# Editing a minibinder against an acylphosphatase

The target is the acylphosphatase of *Rubellimicrobium rubrum*: MQGCPVQNDIANLDPSETRARFFISGKVDSQKFPGWIEHYAGRLGLQGRVSAVRPGEVEVIVSGPPDLLDALEIGCSLGPIEVLVDHVRRESLPG

The starting binder has 88 residues: GIKVVELTLTKKEAKSIEGKKAFYERIKKSLREEVGFSEEEIKANFEDAEKTGFFNIPLKPPKNVKSVYIYASKDKGNIIGYIEYEPQ

Backbone model:
């Protein structure tokens, strides 16, 4: 019998983690906002990156525990001082 | 026991830079007056708070406090900030 390959691959799979895309819209054109989002996500322990920037909108792809995704959404709704967020829309992504 | 200070940022306040600034200053004021942080301790914990946000970050409590944690929730478009702390 050959050894079981399962031992190496499962430790990092957590079914409670989810992947999502956030669409953050408003007066959000500050050049500092994408870095702010990524820094805050990192402080929360999330894996997140800004995936697109366009006038009035920033897209973020992020994965992690659902409670922390909720915290990120609330934090982004507030944002840094110079940013005024109108809306955050979340789209669930497959793993 | 555990104590909680609640601070609300309304939808209207969140739509202006002035409203957001006032909210951040209310958080800092509560940390000084309710929890017992010094100005130096606030600077040490929140050196770039506008860059890193206030919520869900590790905090070093002041000497007369065992623990402190700042978090938020959303309620009907308002942001409700919570400062949860345990005195010594």
């Amino acid at each position: 019998m050959q050894g079981c390959p399962v031992q190496n691959d499962i430790a990092n799979l957590d079914p409670s983690e989810t992947r999502a895309r956030f669409f953050i819209s408003g007066k959000v054109d500050s050049q500092k906002f994408p870095g702010w989002i990524e820094h805050y996500a990192g402080r929360l322990g999330l894996q997140g990156r800004v995936s697109a920037v366009r006038p009035g909108e920033v897209e973020v792809i992020v994965s992690g525990p659902p409670d922390l995704l909720d915290a990120l959404e609330i934090g982004c709704s507030l944002g840094p001082i110079e940013v005024l967020v109108d809306h955050v829309r979340r789209e669930s992504l497959p793993g | 026991g555990i104590k909680v200070v609640e601070l609300t940022l309304t939808k209207k306040e969140a739509k202006s830079i002035e409203g957001k600034k006032a909210f951040y200053e209310r958080i800092k004021k509560s940390l000084r007056e309710e929890v017992g942080f010094s100005e130096e301790e606030i600077k040490a914990n929140f050196e770039d708070a506008e860059k890193t946000g206030f919520f869900n970050i590790p905090l070093k409590p002041p000497k007369n406090v065992k623990s402190v944690y700042i978090y938020a929730s959303k309620d009907k478009g308002n942001i409700i900030g919570y400062i949860e702390y345990e005195p010594q």

On the target, the site spans a helical stretch bearing W36, H39, Y40, R43 and L44, another bearing I74, S77 and L78, and a loop running from G79 into a strand at L84 to D86. The binder's second helix lies against the loop, while its third helix and nearby strands face the helical residues.

All structures and effects described here come from computation, not experiment. Each mutant is compared with the template, the best design up to that point.

## K21W

K21W is predicted to be neutral. Lysine and tryptophan both pack on target I81, so the large ring apparently adds little to what the lysine's hydrocarbon stem supplies. The template keeps K21.

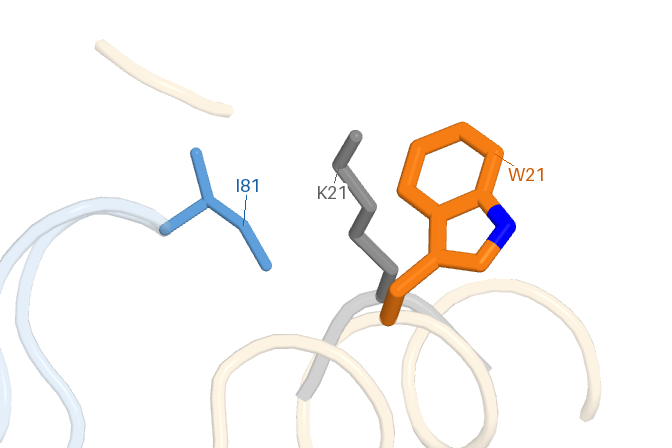
K21W beside target I81, with the old side chain in gray, the new one in orange and target residues in blue. Dashes in these pictures mark polar contacts in a single prediction; the text follows the consensus of the predictions, so the two can differ.

## K20R and E50S

This mutant ranks lower and is set aside. Binder K20 hydrogen-bonds to the backbone of target L78, P80 and V83. Arginine keeps these bonds and adds one to target I81, but stops packing on L78. S50 retains the glutamate's backbone bond to target W36 while losing contact with I81. Either loss of packing could contribute.

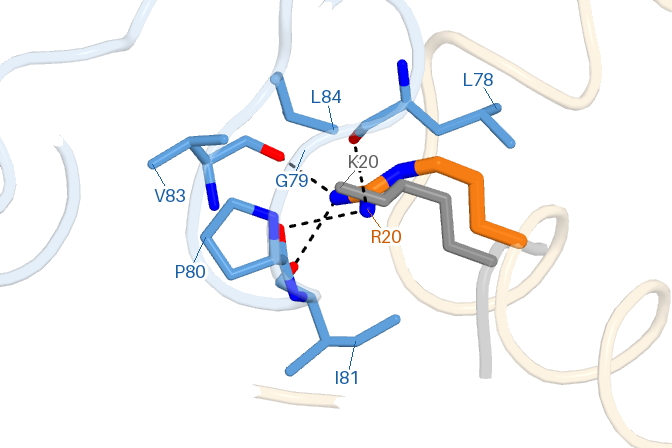
K20R with target L78, G79, P80, I81, V83 and L84.

## I17T and F23N

With I17T and F23N, predicted binding is reduced. Binder I17 rests on target L84, which the shorter threonine hardly reaches, and N23 loses the phenylalanine's faint contact with target L78. Both edits make nonpolar positions polar, and their effects cannot be separated. Neither is kept.

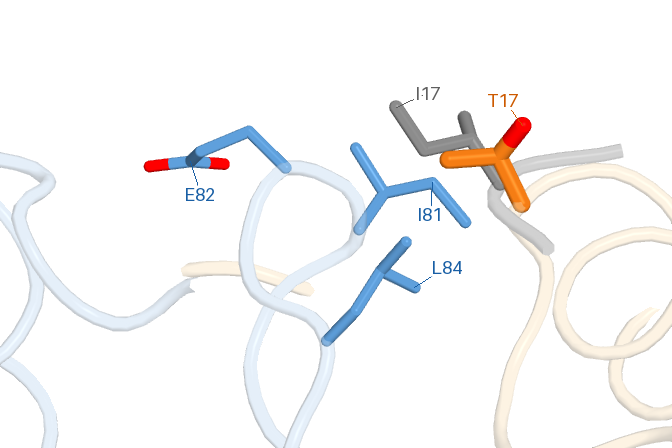
I17T near target I81, E82 and L84.

## T52L

T52L leaves predicted binding unchanged. Threonine packs on target H39, whereas leucine only brushes it and the neighboring W36, Y40 and R43. The extra hydrocarbon seems to find no snug seat, and T52 stays.

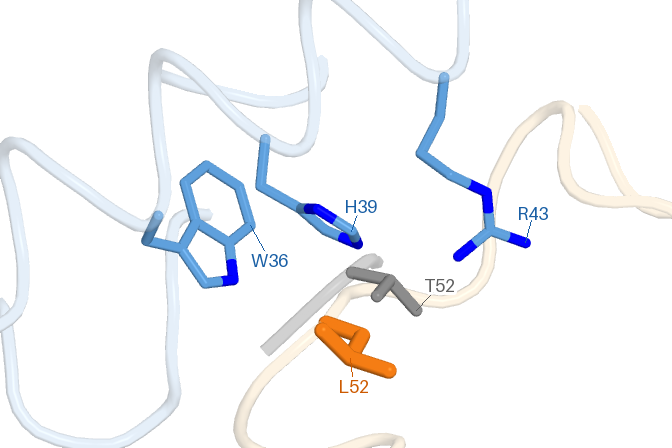
T52L with target W36, H39 and R43.

## S73D and K74I

The pair ranks level with the template and is not adopted. Binder position 73 remains at the fringe of the interface. At binder position 74, a hydrogen bond to target S77 gives way to packing on target I74, possibly an even trade.

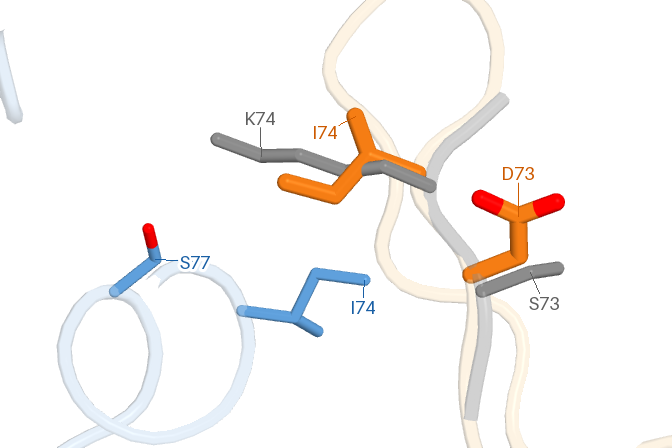
K74I and S73D beside target I74 and S77.

## K20R and K74I

Together these edits are far inferior by the score, and both are dropped. The new isoleucine again packs on target I74. R20 keeps the lysine's backbone bonds but no longer packs on target L78 or I81, and binder Y24 loses its bond to target G79. Since K74I was tolerated alongside S73D, suspicion falls on arginine, whose broad, flat tip may fit this loop less well than lysine's compact amine.

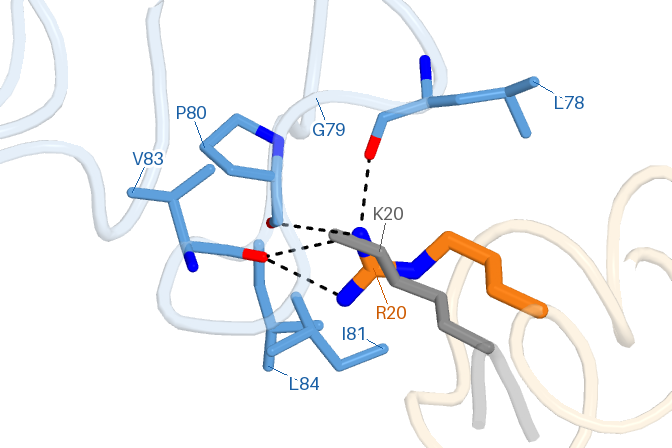
K20R against target L78, G79, P80, I81, V83 and L84.

## A14R and I79T

This mutant ranks higher and becomes the template. Binder A14 scarcely reaches target L84, but arginine packs on target L78 and hydrogen-bonds to the backbone of V85. T79 gives up most of the isoleucine's contact with target I74. Elsewhere, binder K74 exchanges its bond to target S77 for a salt bridge with E73. The arginine's reach is the likelier source of the gain, although it is not tested alone.

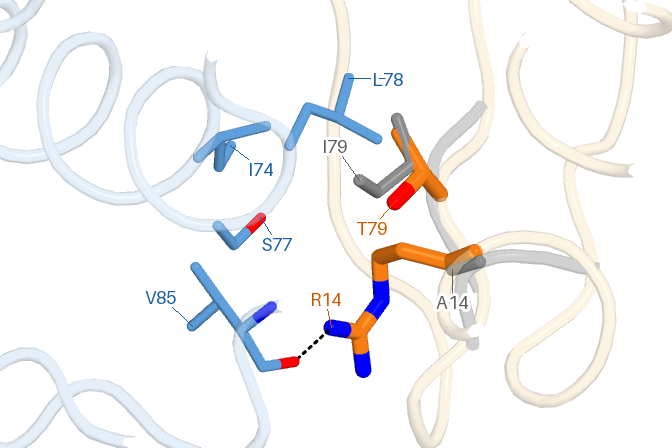
A14R and I79T with target I74, S77, L78 and V85.

## F54P

F54P is predicted to be beneficial and is carried forward. The phenylalanine has no stable contact with the target, while proline packs on target L78. Proline also restricts the backbone and may hold this binder loop in a suitable shape, even though binder F55 loses a backbone bond to target Y40.

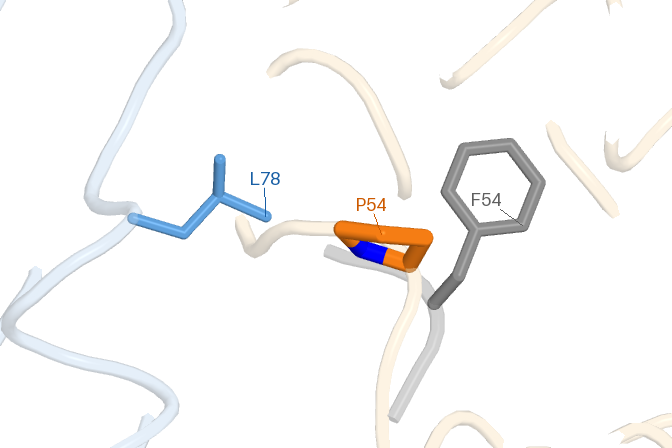
F54P next to target L78.

## R14A and N56K

Predicted binding is sharply reduced by R14A with N56K, so the template stands. Alanine forfeits the arginine's packing on target S77 and L78 and its bonds to the backbone of S77 and V85. Binder N56 hydrogen-bonds to target Y40 and packs on L44; lysine merely grazes them and brings a positive charge near target R43. Both edits remove contacts, and either may be costly.

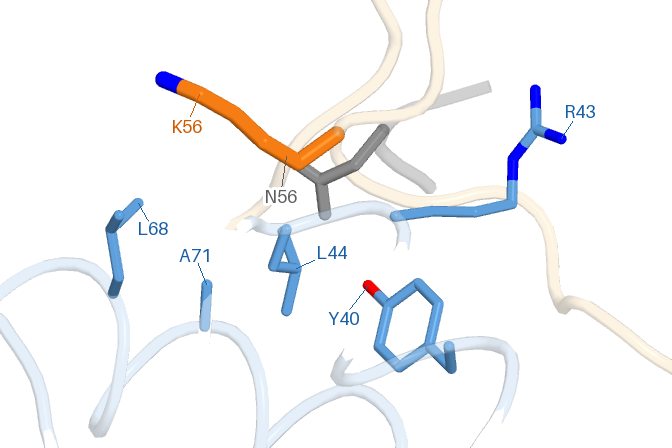
N56K among target Y40, R43, L44, L68 and A71.

## G53Q and A72G

The mutant ranks far worse and is discarded. Where glycine only skims target W36, glutamine packs on W36, Y40 and G75 and hydrogen-bonds to Y40, but binder P54 loses its contact with target L78. Binder position 72 stays marginal to the interface. The loop may need glycine's backbone freedom, or the new glycine may weaken the binder's strand.

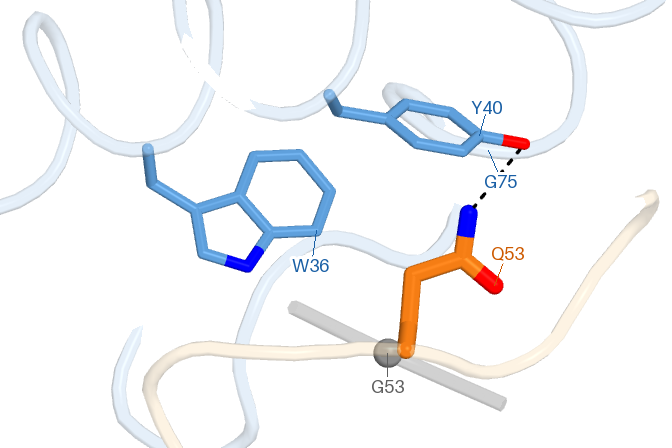
G53Q with target W36, Y40 and G75.

## K15R and E50A

K15R with E50A is predicted to be neutral, and neither is retained. Binder K15 packs on target D86, and arginine adds a salt bridge and a bond to that residue's backbone. A50 gains a backbone-to-backbone bond with target I81, which the glutamate hardly contacts. The added bonds may do little more than replace bonds to water.

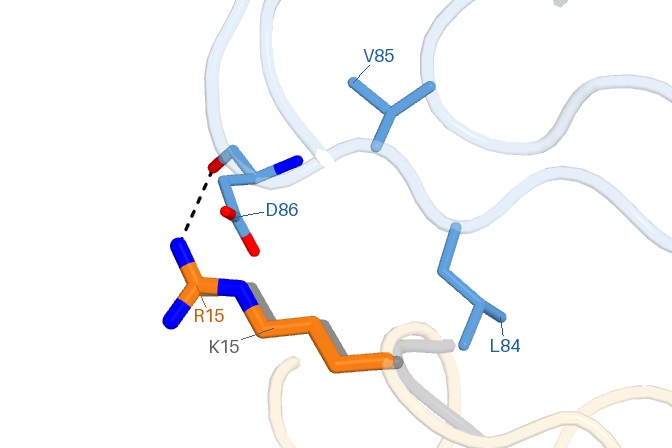
K15R beside target L84, V85 and D86.

## P58Y and T79I

This combination is superior by the score and becomes the template. Binder T79 lies loosely by target I74 and S77, whereas the restored isoleucine packs on both and on L78, a good match for a largely nonpolar patch. Neither proline nor tyrosine at binder position 58 makes a lasting target contact, though removing proline could regularize the strand. The gain belongs to the pair.

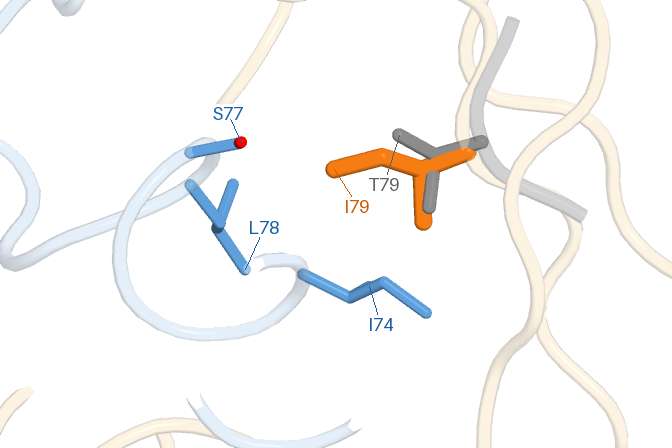
T79I against target I74, S77 and L78.

## K51G and I79F

These edits are predicted to be strongly deleterious and are not kept. G51 loses the backbone bond that K51 makes to target W36, and glycine may loosen the binder's helix. F79 still packs on target I74 and L78 but leaves S77. Binder R14 also loses its hold on target S77 and V85, suggesting that one edit or both shift the fit.

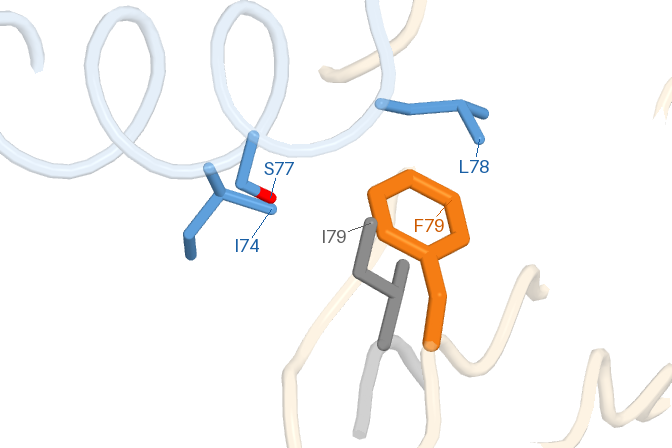
I79F with target I74, S77 and L78.

## R14K

With R14K, predicted binding is unchanged. Lysine preserves the bond to the backbone of target V85, though not the packing on S77. A long, positively charged hydrogen-bond donor seems sufficient here. The template retains arginine.

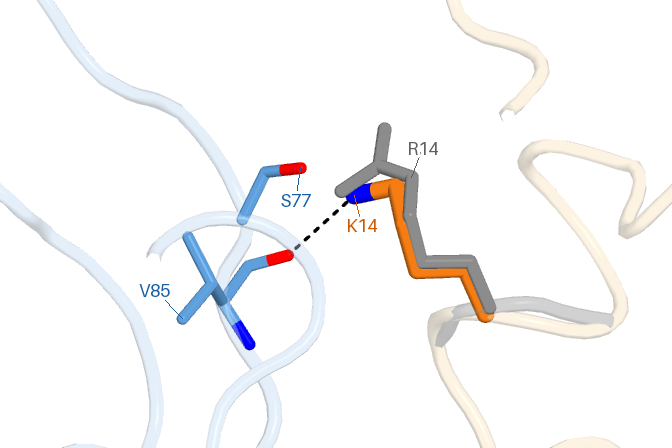
R14K near target S77 and V85.

## I57L

I57L ranks about equal to the template, which stays as it is. Isoleucine packs on target R43 and leucine makes only glancing contact, so this packing probably contributes little.

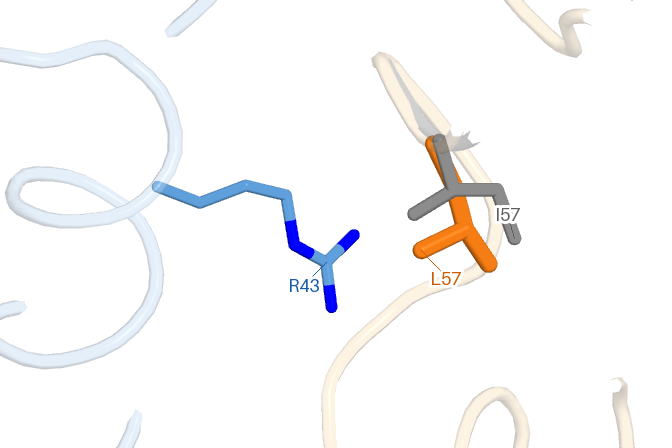
I57L beside target R43.

## P54D

P54D alone ranks far lower, and proline stays. Aspartate packs on target Y40 and forms a salt bridge with R43, but abandons L78. The new charge pair apparently cannot repay the loss of proline's packing and rigidity. With phenylalanine also ranking below proline, the evidence points to a need for a particular loop shape.

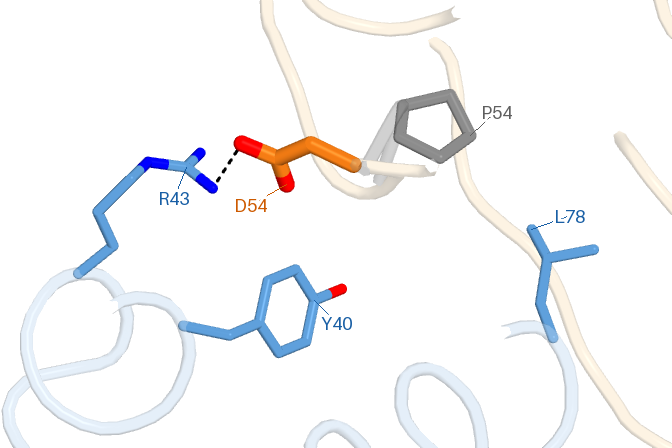
P54D with target Y40, R43 and L78.

## L9K and I17L

Predicted binding is greatly reduced in this mutant, which is set aside. L17 keeps the isoleucine's contact with target L84 and adds E82. K9 packs on target L78, which the leucine only just reaches, placing a charged residue against a nonpolar one. Binder R14 meanwhile loses target S77 and V85. Either edit might displace that part of the binder.

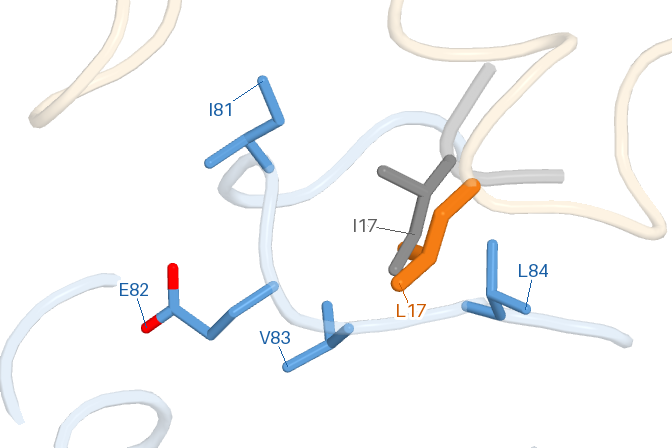
I17L near target I81, E82, V83 and L84.

## K15Q and I57M

The two edits are predicted to be neutral and are not adopted. Q15 replaces packing on target D86 with a hydrogen bond, and M57, like leucine before it, largely withdraws from target R43. Both binder positions appear tolerant.

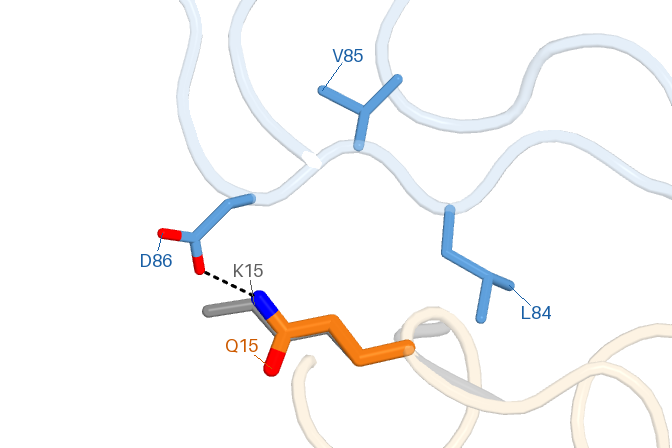
K15Q with target L84, V85 and D86.

## The best design and what the target favors

The best design carries A14R, F54P and P58Y. It ranks far higher than the starting binder, and its interface is predicted with confidence: GIKVVELTLTKKERKSIEGKKAFYERIKKSLREEVGFSEEEIKANFEDAEKTGPFNIYLKPPKNVKSVYIYASKDKGNIIGYIEYEPQ

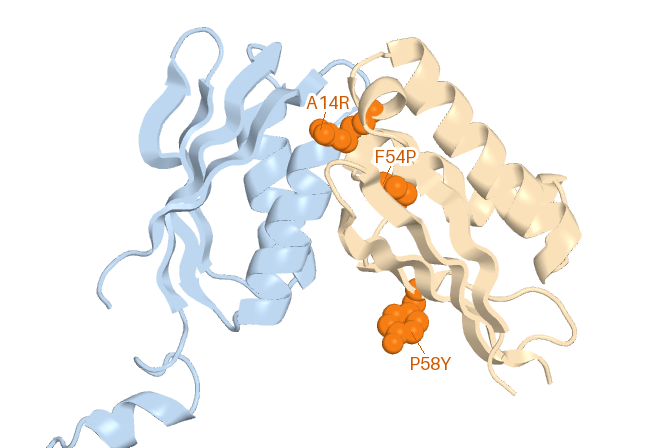
The final complex, with the target in pale blue, the binder in pale orange and side chains that differ from the start as orange spheres.

The predictions favor a binder that surrounds target L78 with close packing and offers hydrogen bonds to the backbone from L78 to V85. Binder K20 does both, and lysine is preferred there over arginine. Position 14 suits a long donor, arginine or lysine, that reaches target V85. The nonpolar contacts favored are proline at 54 against target L78, isoleucine at 79 against target I74, S77 and L78, and isoleucine at 17 against target L84.

On the other side of the site, binder residues 51 to 56 bond to target W36, Y40 and R43, largely through their backbone. The predictions favor keeping K51, G53 and N56, although each was changed only as part of a pair. Binder positions 15, 21, 52 and 57 accept the substitutions tried without gain.

The clearest edit to avoid is aspartate at 54. Lysine at 9, phenylalanine at 79 and glycine at 51 or 72 are also suspect, with less certainty. Extra salt bridges and hydrogen bonds do not reliably improve predicted binding, least of all when they come at the expense of packing on target L78.